# Redesigning a minibinder against a putative lumazine-binding protein

Our target was a putative lumazine-binding protein from Burkholderiales.

Target sequence: MSFNKNINSIADYEEVKTVIEKGYLKGAIEGNFDLVMTTFHPDATMYGYSEGSLTSGSIRNLADYIEQFGPSKNMTTRIDVLSMTPTTATVRIELENAACGKNYTDYHQLIKLDGKWKVVSKLFHMYD

Starting binder sequence: STGEKNAAFVERLEKLAAPLDPDVREDIMARARERARRGAEKGLEIQYYAESFFKGLRALRDEGPVDPERARALFEDLLDEFQRALDAQ

Predicted structure:
């Protein structure tokens, strides 16, 4: 019995990273929320603490962040794909020097929908 | 510098104040500039006190055309919150 390892192609792995890089991260760096949303499902949610207060609910909270702080033009990032299946992915993102002056760790859950990867959930930690 | 960040933020606030009546907008912006100057002297950046302001503004925009009276309340609350931070220093 041979093992078939064609469950997570290199192309799918690279597409997950690209979707996050070209939408979410590039959009945050440029202060362009429309570009950010190209990574996210419209019903995506986000949760995390900001200064002890919970941010929860719609991913559209990122629009408020961008309007408050502007572009994260000096932010640097690292993407680590933690786990994948043919239709799901879990990704960790390290973000340093965001517009608000803070560092973050993000956990993103993605689904493959009609051949495209979209983030459906963002969970984040803001470092002090 | 804090002064540069506060000046840039006040410029953004002035654009956001467009729904306010002109005399209300002038008064709000004069007070915002005054507090921005005092904040710079104390190393306080206004933008870090603005989370509730932007959440409220988005909520207003989602309801339809922005009601000038409710928008004014958001600006007043921001100015009051920052004033309290200035007083605490």
């Amino acid at each position: 019995m041979s093992f078939n390892k064609n469950i997570n192609s290199i192309a799918d792995y690279e597409e997950v990273k690209t979707v996050i890089e070209k939408g979410y991260l590039k959009g945050a760096i440029e202060g362009n929320f429309d570009l950010v949303m190209t990574t996210f499902h419209p019903d995506a949610t986000m949760y995390g603490y900001s200064e002890g207060s919970l941010t929860s609910g719609s991913i559209r909270n990122l629009a408020d962040y961008i309007e408050q702080f502007g572009p994260s033009k000096n932010m640097t990032t690292r993407i680590d794909v933690l786990s994948m299946t043919p239709t799901t992915a879990t990704v960790r993102i390290e973000l340093e020097n965001a517009a608000c002056g803070k560092n973050y760790t993000d956990y993103h859950q993605l689904i493959k929908l009609d051949g495209k990867w979209k983030v459906v959930s963002k969970l984040f930690h803001m470092y002090d | 510098s804090t002064g540069e960040k506060n000046a840039a933020f006040v410029e953004r606030l002035e654009k956001l104040a467009a729904p306010l009546d002109p005399d209300v907008r002038e008064d709000i912006m004069a007070r915002a500039r005054e507090r921005a100057r005092r904040g710079a002297e104390k190393g306080l950046e206004i933008q870090y006190y603005a989370e509730s302001f932007f959440k409220g503004l988005r909520a207003l925009r989602d309801e339809g055309p922005v009601d000038p009276e409710r928008a004014r309340a958001l600006f007043e609350d921001l100015l009051d919150e920052f004033q309290r931070a200035l007083d605490a220093q």

Nothing here was measured experimentally; the structures and the effects on binding are all computational predictions.

## 1. R12E

The R12E mutant, altered in the binder's first helix, was predicted to be a worse binder than the starting design. The replacement turned a positive side chain into a negative one, but neither version could be placed reliably on the target, so we had no contacts to explain the difference. The starting sequence remained our working design.

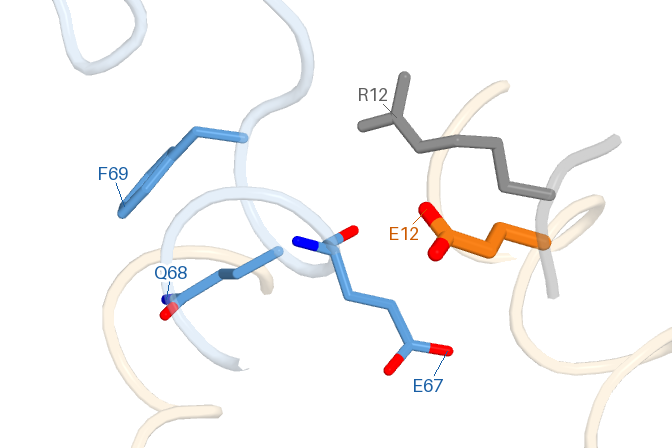
R12E is shown with target Glu67, Gln68 and Phe69, with the old side chain in gray, the new one in orange and the target's residues in blue. Dashes in these pictures mark polar contacts in a single prediction; the description keeps to bonds found in a majority of the models.

## 2. Y48Q

When Y48Q was applied to helix 3, predicted binding went up sharply. With tyrosine here, the binder had no convincing position on the target. With glutamine it had one, and Gln48 formed a hydrogen bond to the backbone of target Cys100. A slim, flexible amide could plausibly reach that backbone where a bulky ring could not. Y48Q entered the working design.

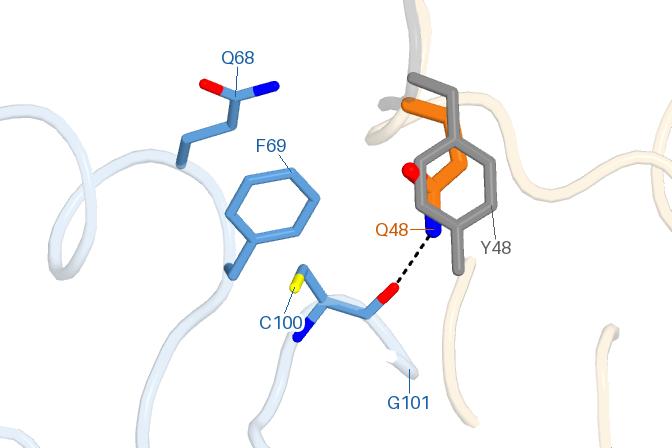
Y48Q is shown with target Gln68, Phe69, Cys100 and Gly101.

## 3. F9L, Q47M and F54Y

The mutant combining F9L, Q47M and F54Y was modelled as a far weaker binder than the working design. Beforehand, binder Phe9 had rested against target Gln68, and binder Phe54 against Glu67 and Gln68. Binder Gln47 had touched target Phe69 while hydrogen bonding to Gln68 through its own backbone. Afterwards, no dependable complex emerged. Three neighbours of one target glutamine had changed together, so this mutant could not tell us which was responsible.

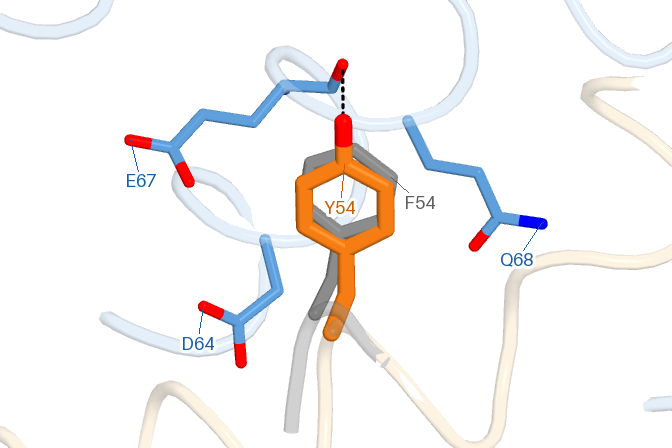
F54Y is shown with target Asp64, Glu67 and Gln68.

## 4. R58Y

Next came R58Y, and computed binding worsened greatly. From helix 3, Arg58 had made a salt bridge with target Asp64 and a hydrogen bond to Asn61, while lying against Asp64 and the similarly charged Arg60. Tyrosine removed that pairing of positive charges, but it could not form a salt bridge, and the binder's placement became uncertain. The arginine's favorable contacts apparently outweighed any repulsion, and Arg58 stayed.

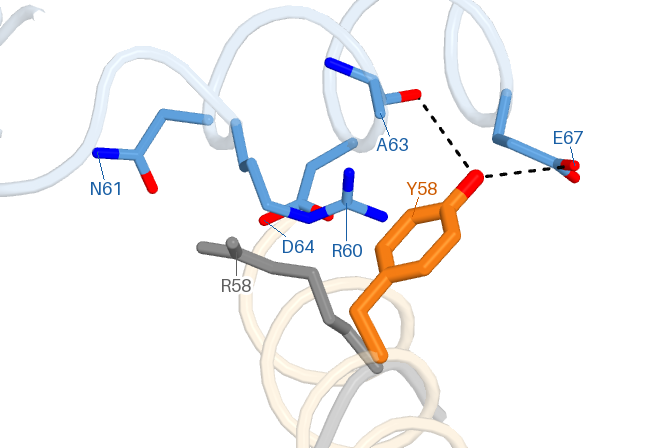
R58Y is shown with target Arg60, Asn61, Ala63, Asp64 and Glu67.

## 5. E4R

Against this target, the E4R mutant was expected to bind less well than the working design. Neither glutamate nor arginine at this helix 1 position kept any lasting contact with the target. Farther along the helix, however, binder Phe9 lost its packing against target Gln68, as did binder Arg12 against target Gly70. The charge reversal may have acted indirectly, by shifting how the helix sat. It was not kept.

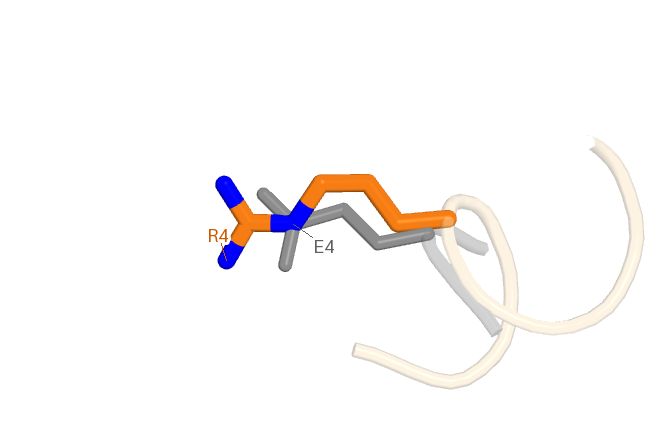
E4R is shown with no target residue near enough to be drawn.

## 6. R61H

With R61H in the binder, predicted binding fell steeply. Arg61, on helix 3, had formed a salt bridge with target Glu67, whereas the histidine mutant had no well-defined place on the target. Histidine is shorter and mostly uncharged at neutral pH, so it probably lacked both the reach and the charge for that pairing. The working design still carried only Y48Q.

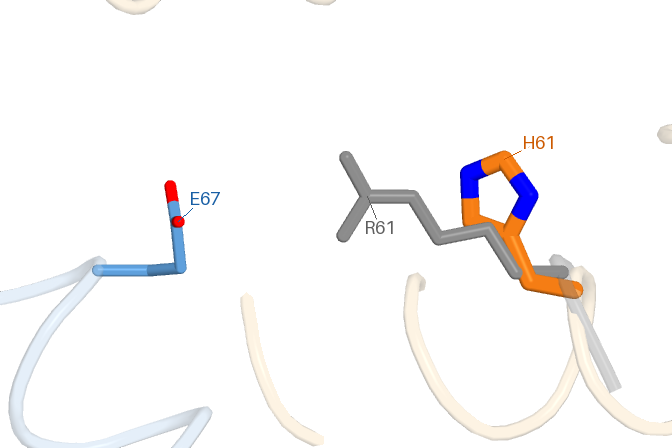
R61H is shown with target Glu67.

## 7. F54Y

On its own, F54Y gave a much weaker predicted binder than the working design. Like phenylalanine, Tyr54 lay against target Glu67 and Gln68, and it added a hydrogen bond to the Glu67 backbone. Binder Arg12 also gained contact with target Phe69, and binder Arg58 no longer had the charge of target Arg60 close by.

All of that sounded favorable, so the contacts did not explain the loss. One possibility was that taking the new hydroxyl out of water cost more than its hydrogen bond repaid. Phe54 stayed.

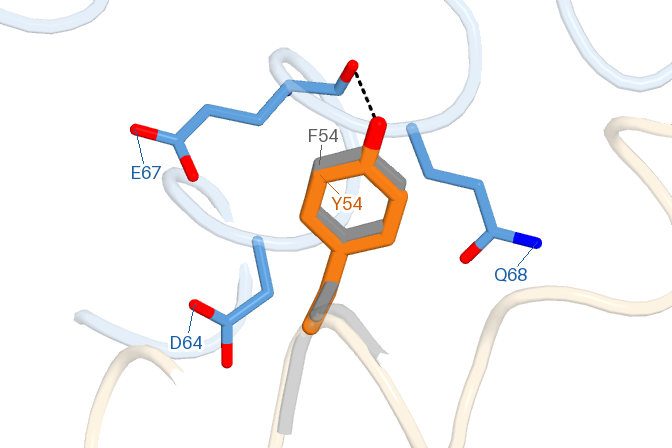
F54Y is shown with target Asp64, Glu67 and Gln68.

## 8. R12K

We came then to R12K, and predicted binding improved. Lys12 kept the arginine's hydrogen bonds to the backbone of target Glu67 and Gln68, although it gave up contact with Gly70, and binder Phe9 eased away from target Gln68.

The gains appeared on the binder's helix 3. Gln47 bonded to the backbone of target Gln68, Gln48 settled against target Phe69, and Glu51 bonded to target Thr55. Lysine's compact charged tip may have satisfied the backbone carbonyls while letting that helix seat better. R12K joined Y48Q in the working design.

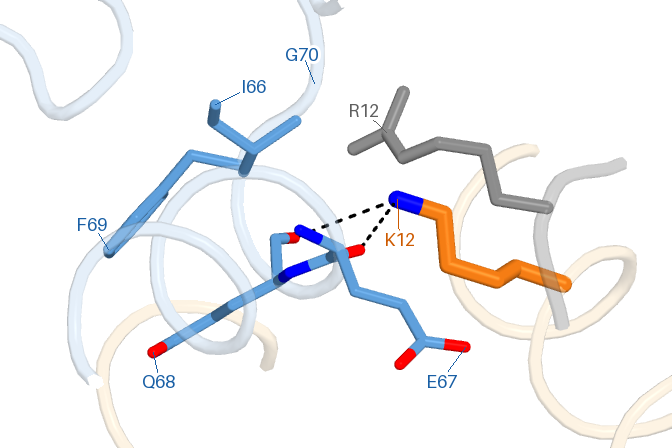
R12K is shown with target Ile66, Glu67, Gln68, Phe69 and Gly70.

## 9. L16K

The L16K mutant was predicted to be a far worse binder than this new working design. Leu16, on helix 1, had only grazed target Glu67, and lysine made a salt bridge with it. Meanwhile, binder Lys12 and Gln47 lost their hydrogen bonds to the backbone of target Gln68, and binder Ala50 lost its packing on that residue. The new ion pair seemed to draw the binder out of a better arrangement, and Leu16 was retained.

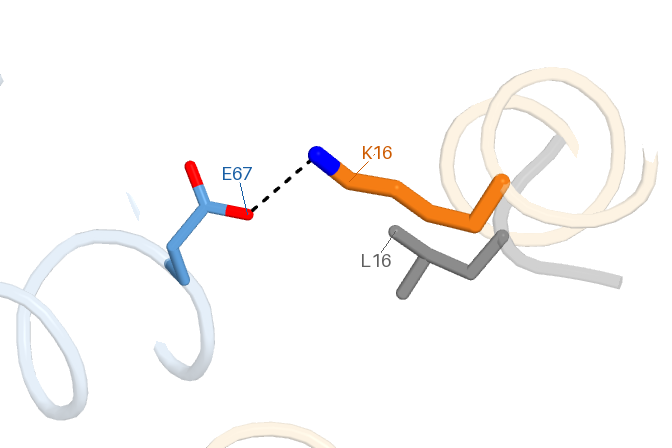
L16K is shown with target Glu67.

## 10. E51N

When E51N was introduced into helix 3, computed binding went down. Glu51 had hydrogen bonded to target Thr55; the shorter asparagine bonded to target Gln68 instead. Once again, binder Lys12 and Gln47 let go of the Gln68 backbone, and Ala50 no longer pressed against that residue. Giving Gln68 a new polar partner may have disturbed its existing ones. The replacement was dropped.

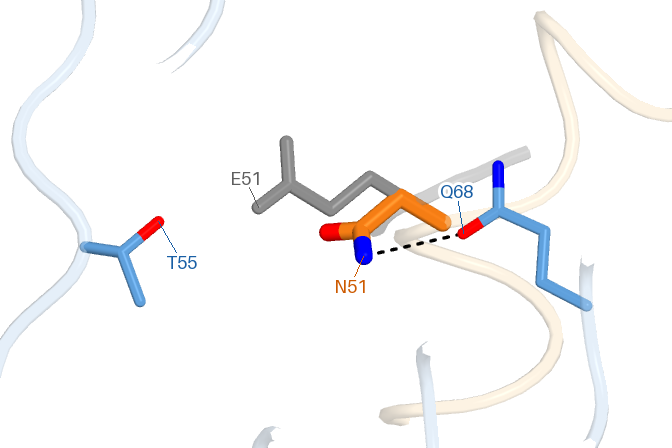
E51N is shown with target Thr55 and Gln68.

## 11. Q48M, E51Y and R58E

The mutant carrying Q48M, E51Y and R58E was a far weaker binder in the predictions, with no trustworthy placement on the target. Methionine could not reproduce the hydrogen bond from binder Gln48 to target Cys100. Tyrosine put a large ring where binder Glu51 had reached target Thr55. Glutamate at position 58 would have confronted target Asp64 with a negative charge in place of a salt bridge partner. Any of these could have contributed, and none went forward.

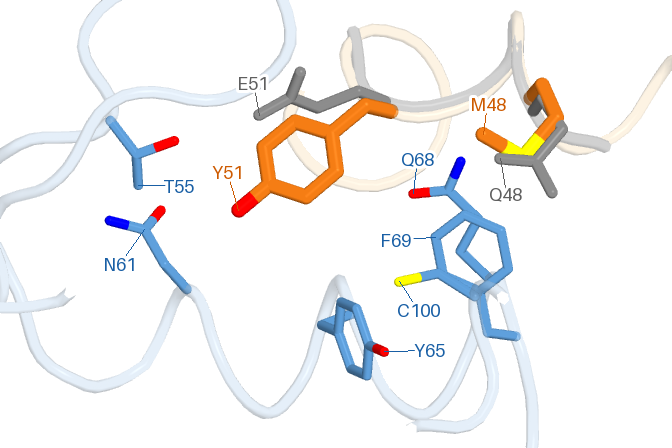
Q48M and E51Y are shown on the mutant laid onto the earlier design's pose, with target Thr55, Asn61, Tyr65, Gln68, Phe69 and Cys100.

## 12. Q47I

In the case of Q47I, modelled binding worsened. Ile47, on helix 3, kept the hydrogen bond from its own backbone to target Gln68, still touched target Phe69, and added packing against Gln68. What its hydrocarbon side chain could not supply was glutamine's hydrogen bond to the Gln68 backbone. The extra packing apparently did not compensate for losing a flexible polar group, and Gln47 stayed.

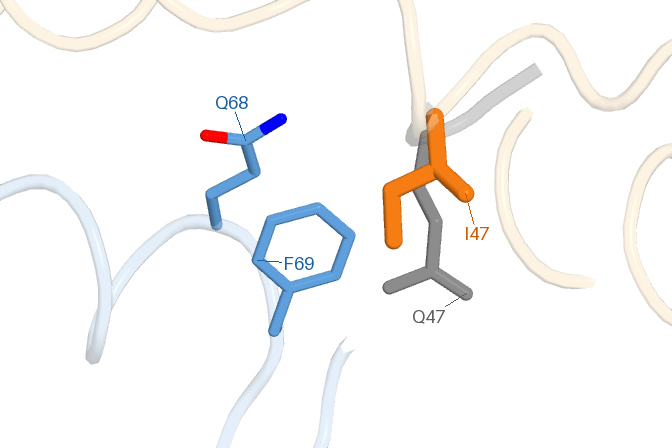
Q47I is shown with target Gln68 and Phe69.

## 13. E51S, A71L and F82Y

The mutant with E51S, A71L and F82Y was predicted to bind the target better than the working design. Ser51 gave up the hydrogen bond to target Thr55 and only brushed Gln68, while binder Gln47 lost its bond to the Gln68 backbone. Positions 71 and 82, on helix 4, had no persistent target contact before or after.

The contacts therefore did not account for the gain. A small serine may have eased crowding, or the helix 4 replacements may have steadied the fold, but we could not separate their effects. All three entered the working design.

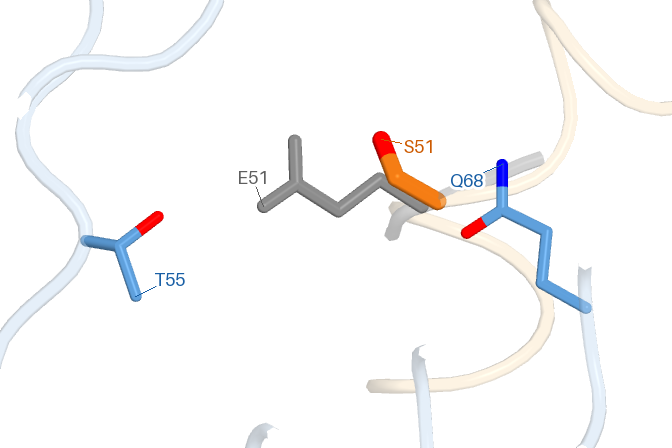
E51S is shown with target Thr55 and Gln68.

## 14. D62Y

Once D62Y was applied, expected binding dropped a long way. Asp62, on helix 3, had formed a salt bridge with target Arg60, and tyrosine found no regular partner on the target. Binder Arg58 also moved away from Arg60. The aspartate had plausibly done two jobs, holding the target's arginine and making it a more tolerable neighbour for the binder's own. Asp62 was kept.

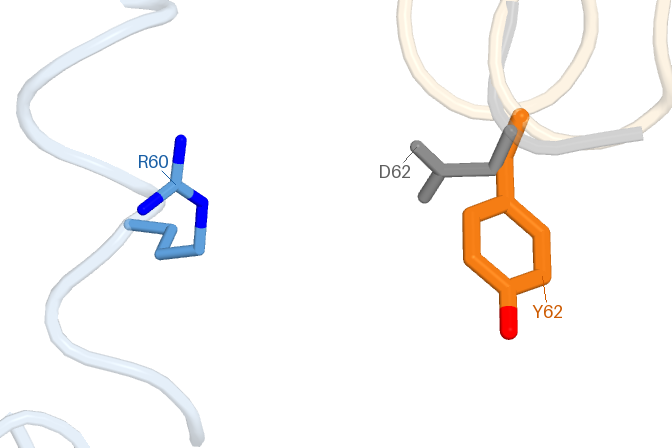
D62Y is shown with target Arg60.

## 15. F54Y

Made in the updated working design, the F54Y mutant was again computed to be a far weaker binder. Both rings lay against target Glu67 and Gln68, and this time tyrosine added no hydrogen bond. The contacts offered no clear cause, but a large loss in two backgrounds suggested that this site tolerated the hydroxyl poorly. Phenylalanine remained.

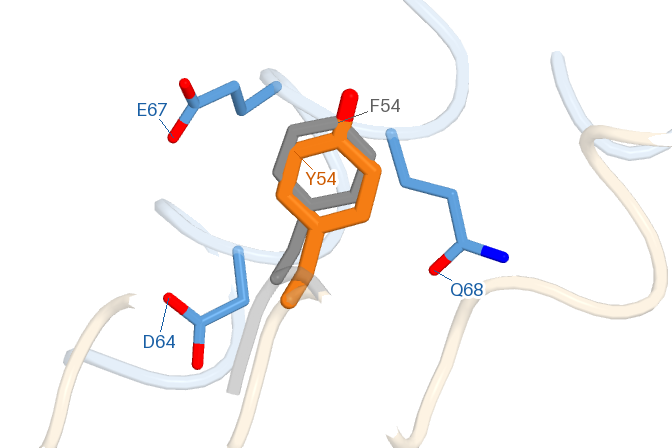
F54Y is shown with target Asp64, Glu67 and Gln68.

## 16. A50I

For A50I, the predicted consequence was much poorer binding. Ala50, on helix 3, had sat against target Gln68. Isoleucine kept that contact and added a hydrogen bond to Gln68 through its own backbone. However, binder Lys12 lost its bond to the Gln68 backbone, and binder Gln48 came off target Phe69. The bulky, branched side chain probably acted as a wedge where a methyl group had fitted, and Ala50 stayed.

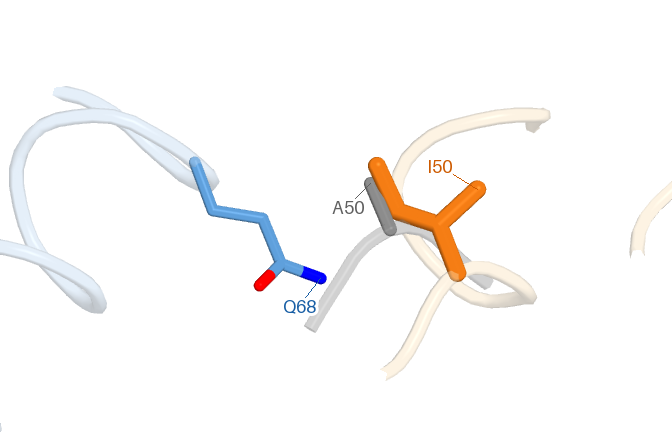
A50I is shown with target Gln68.

## 17. K55R

The K55R mutant was predicted to be about as good a binder as the working design. Lysine and arginine at this helix 3 position each made only glancing contact with target Asp64. With the charge preserved and no new interaction formed, there was presumably little to distinguish them. The working design kept Lys55.

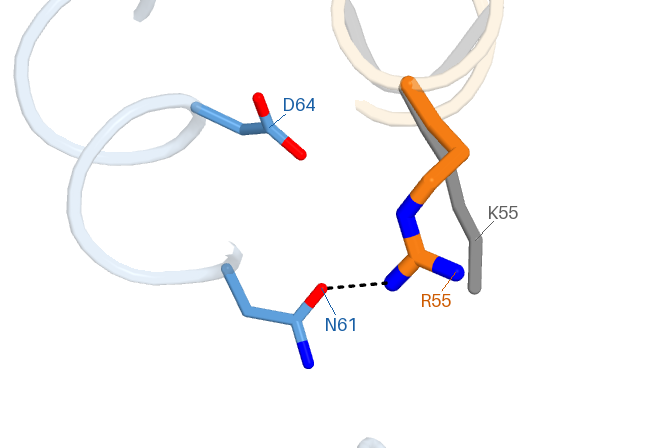
K55R is shown with target Asn61 and Asp64.

## 18. F9S

When F9S was made in helix 1, modelled binding declined sharply. Phe9 had only a light touch on target Gln68 by this stage, and serine made no sustained contact with the target. So faint a contact hardly explained so large a loss. The ring may also have supported the binder's own helix packing, which a small polar side chain would do poorly. F9S was set aside.

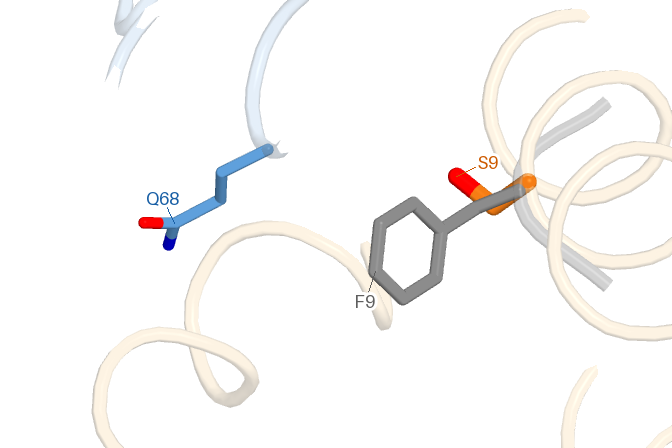
F9S is shown with target Gln68.

## What this target wants from a binder

The best design overall was the mutant from trial 13, carrying R12K, Y48Q, E51S, A71L and F82Y. It was predicted to bind far better than the starting design, with a confidently modelled interface.

Final binder sequence: STGEKNAAFVEKLEKLAAPLDPDVREDIMARARERARRGAEKGLEIQQYASSFFKGLRALRDEGPVDPERLRALFEDLLDEYQRALDAQ

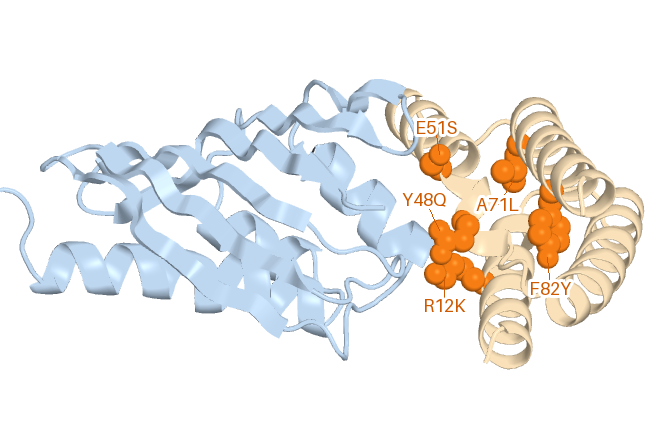
The whole final complex is shown with the target in pale blue, the binder in pale orange and the side chains that differ from the start as orange spheres.

So what did the predictions favor? First, they favored flexible hydrogen bond donors facing the target's backbone. Glutamine at binder position 48 reached target Cys100, and lysine at position 12 reached target Glu67 and Gln68.

Second, they favored a close fit around target Glu67, Gln68 and Phe69. On the binder, that meant glutamine at 47, a small alanine at 50 and phenylalanine at 54. Phe9 was worth keeping despite its faint contact, while Ser51, Leu71 and Tyr82 were supported only as a group.

Third, they favored complementary charges along helix 3, with binder Arg58 paired to target Asp64, binder Arg61 to target Glu67, and binder Asp62 to target Arg60.

The predictions argued against removing those salt bridges, adding a hydroxyl to the ring at 54, or placing a branched isoleucine at 47 or 50. They also argued against judging a replacement by its new contact alone: binder Lys16 and Asn51 each gained a polar interaction, but the existing hold on target Gln68 loosened and predicted binding fell.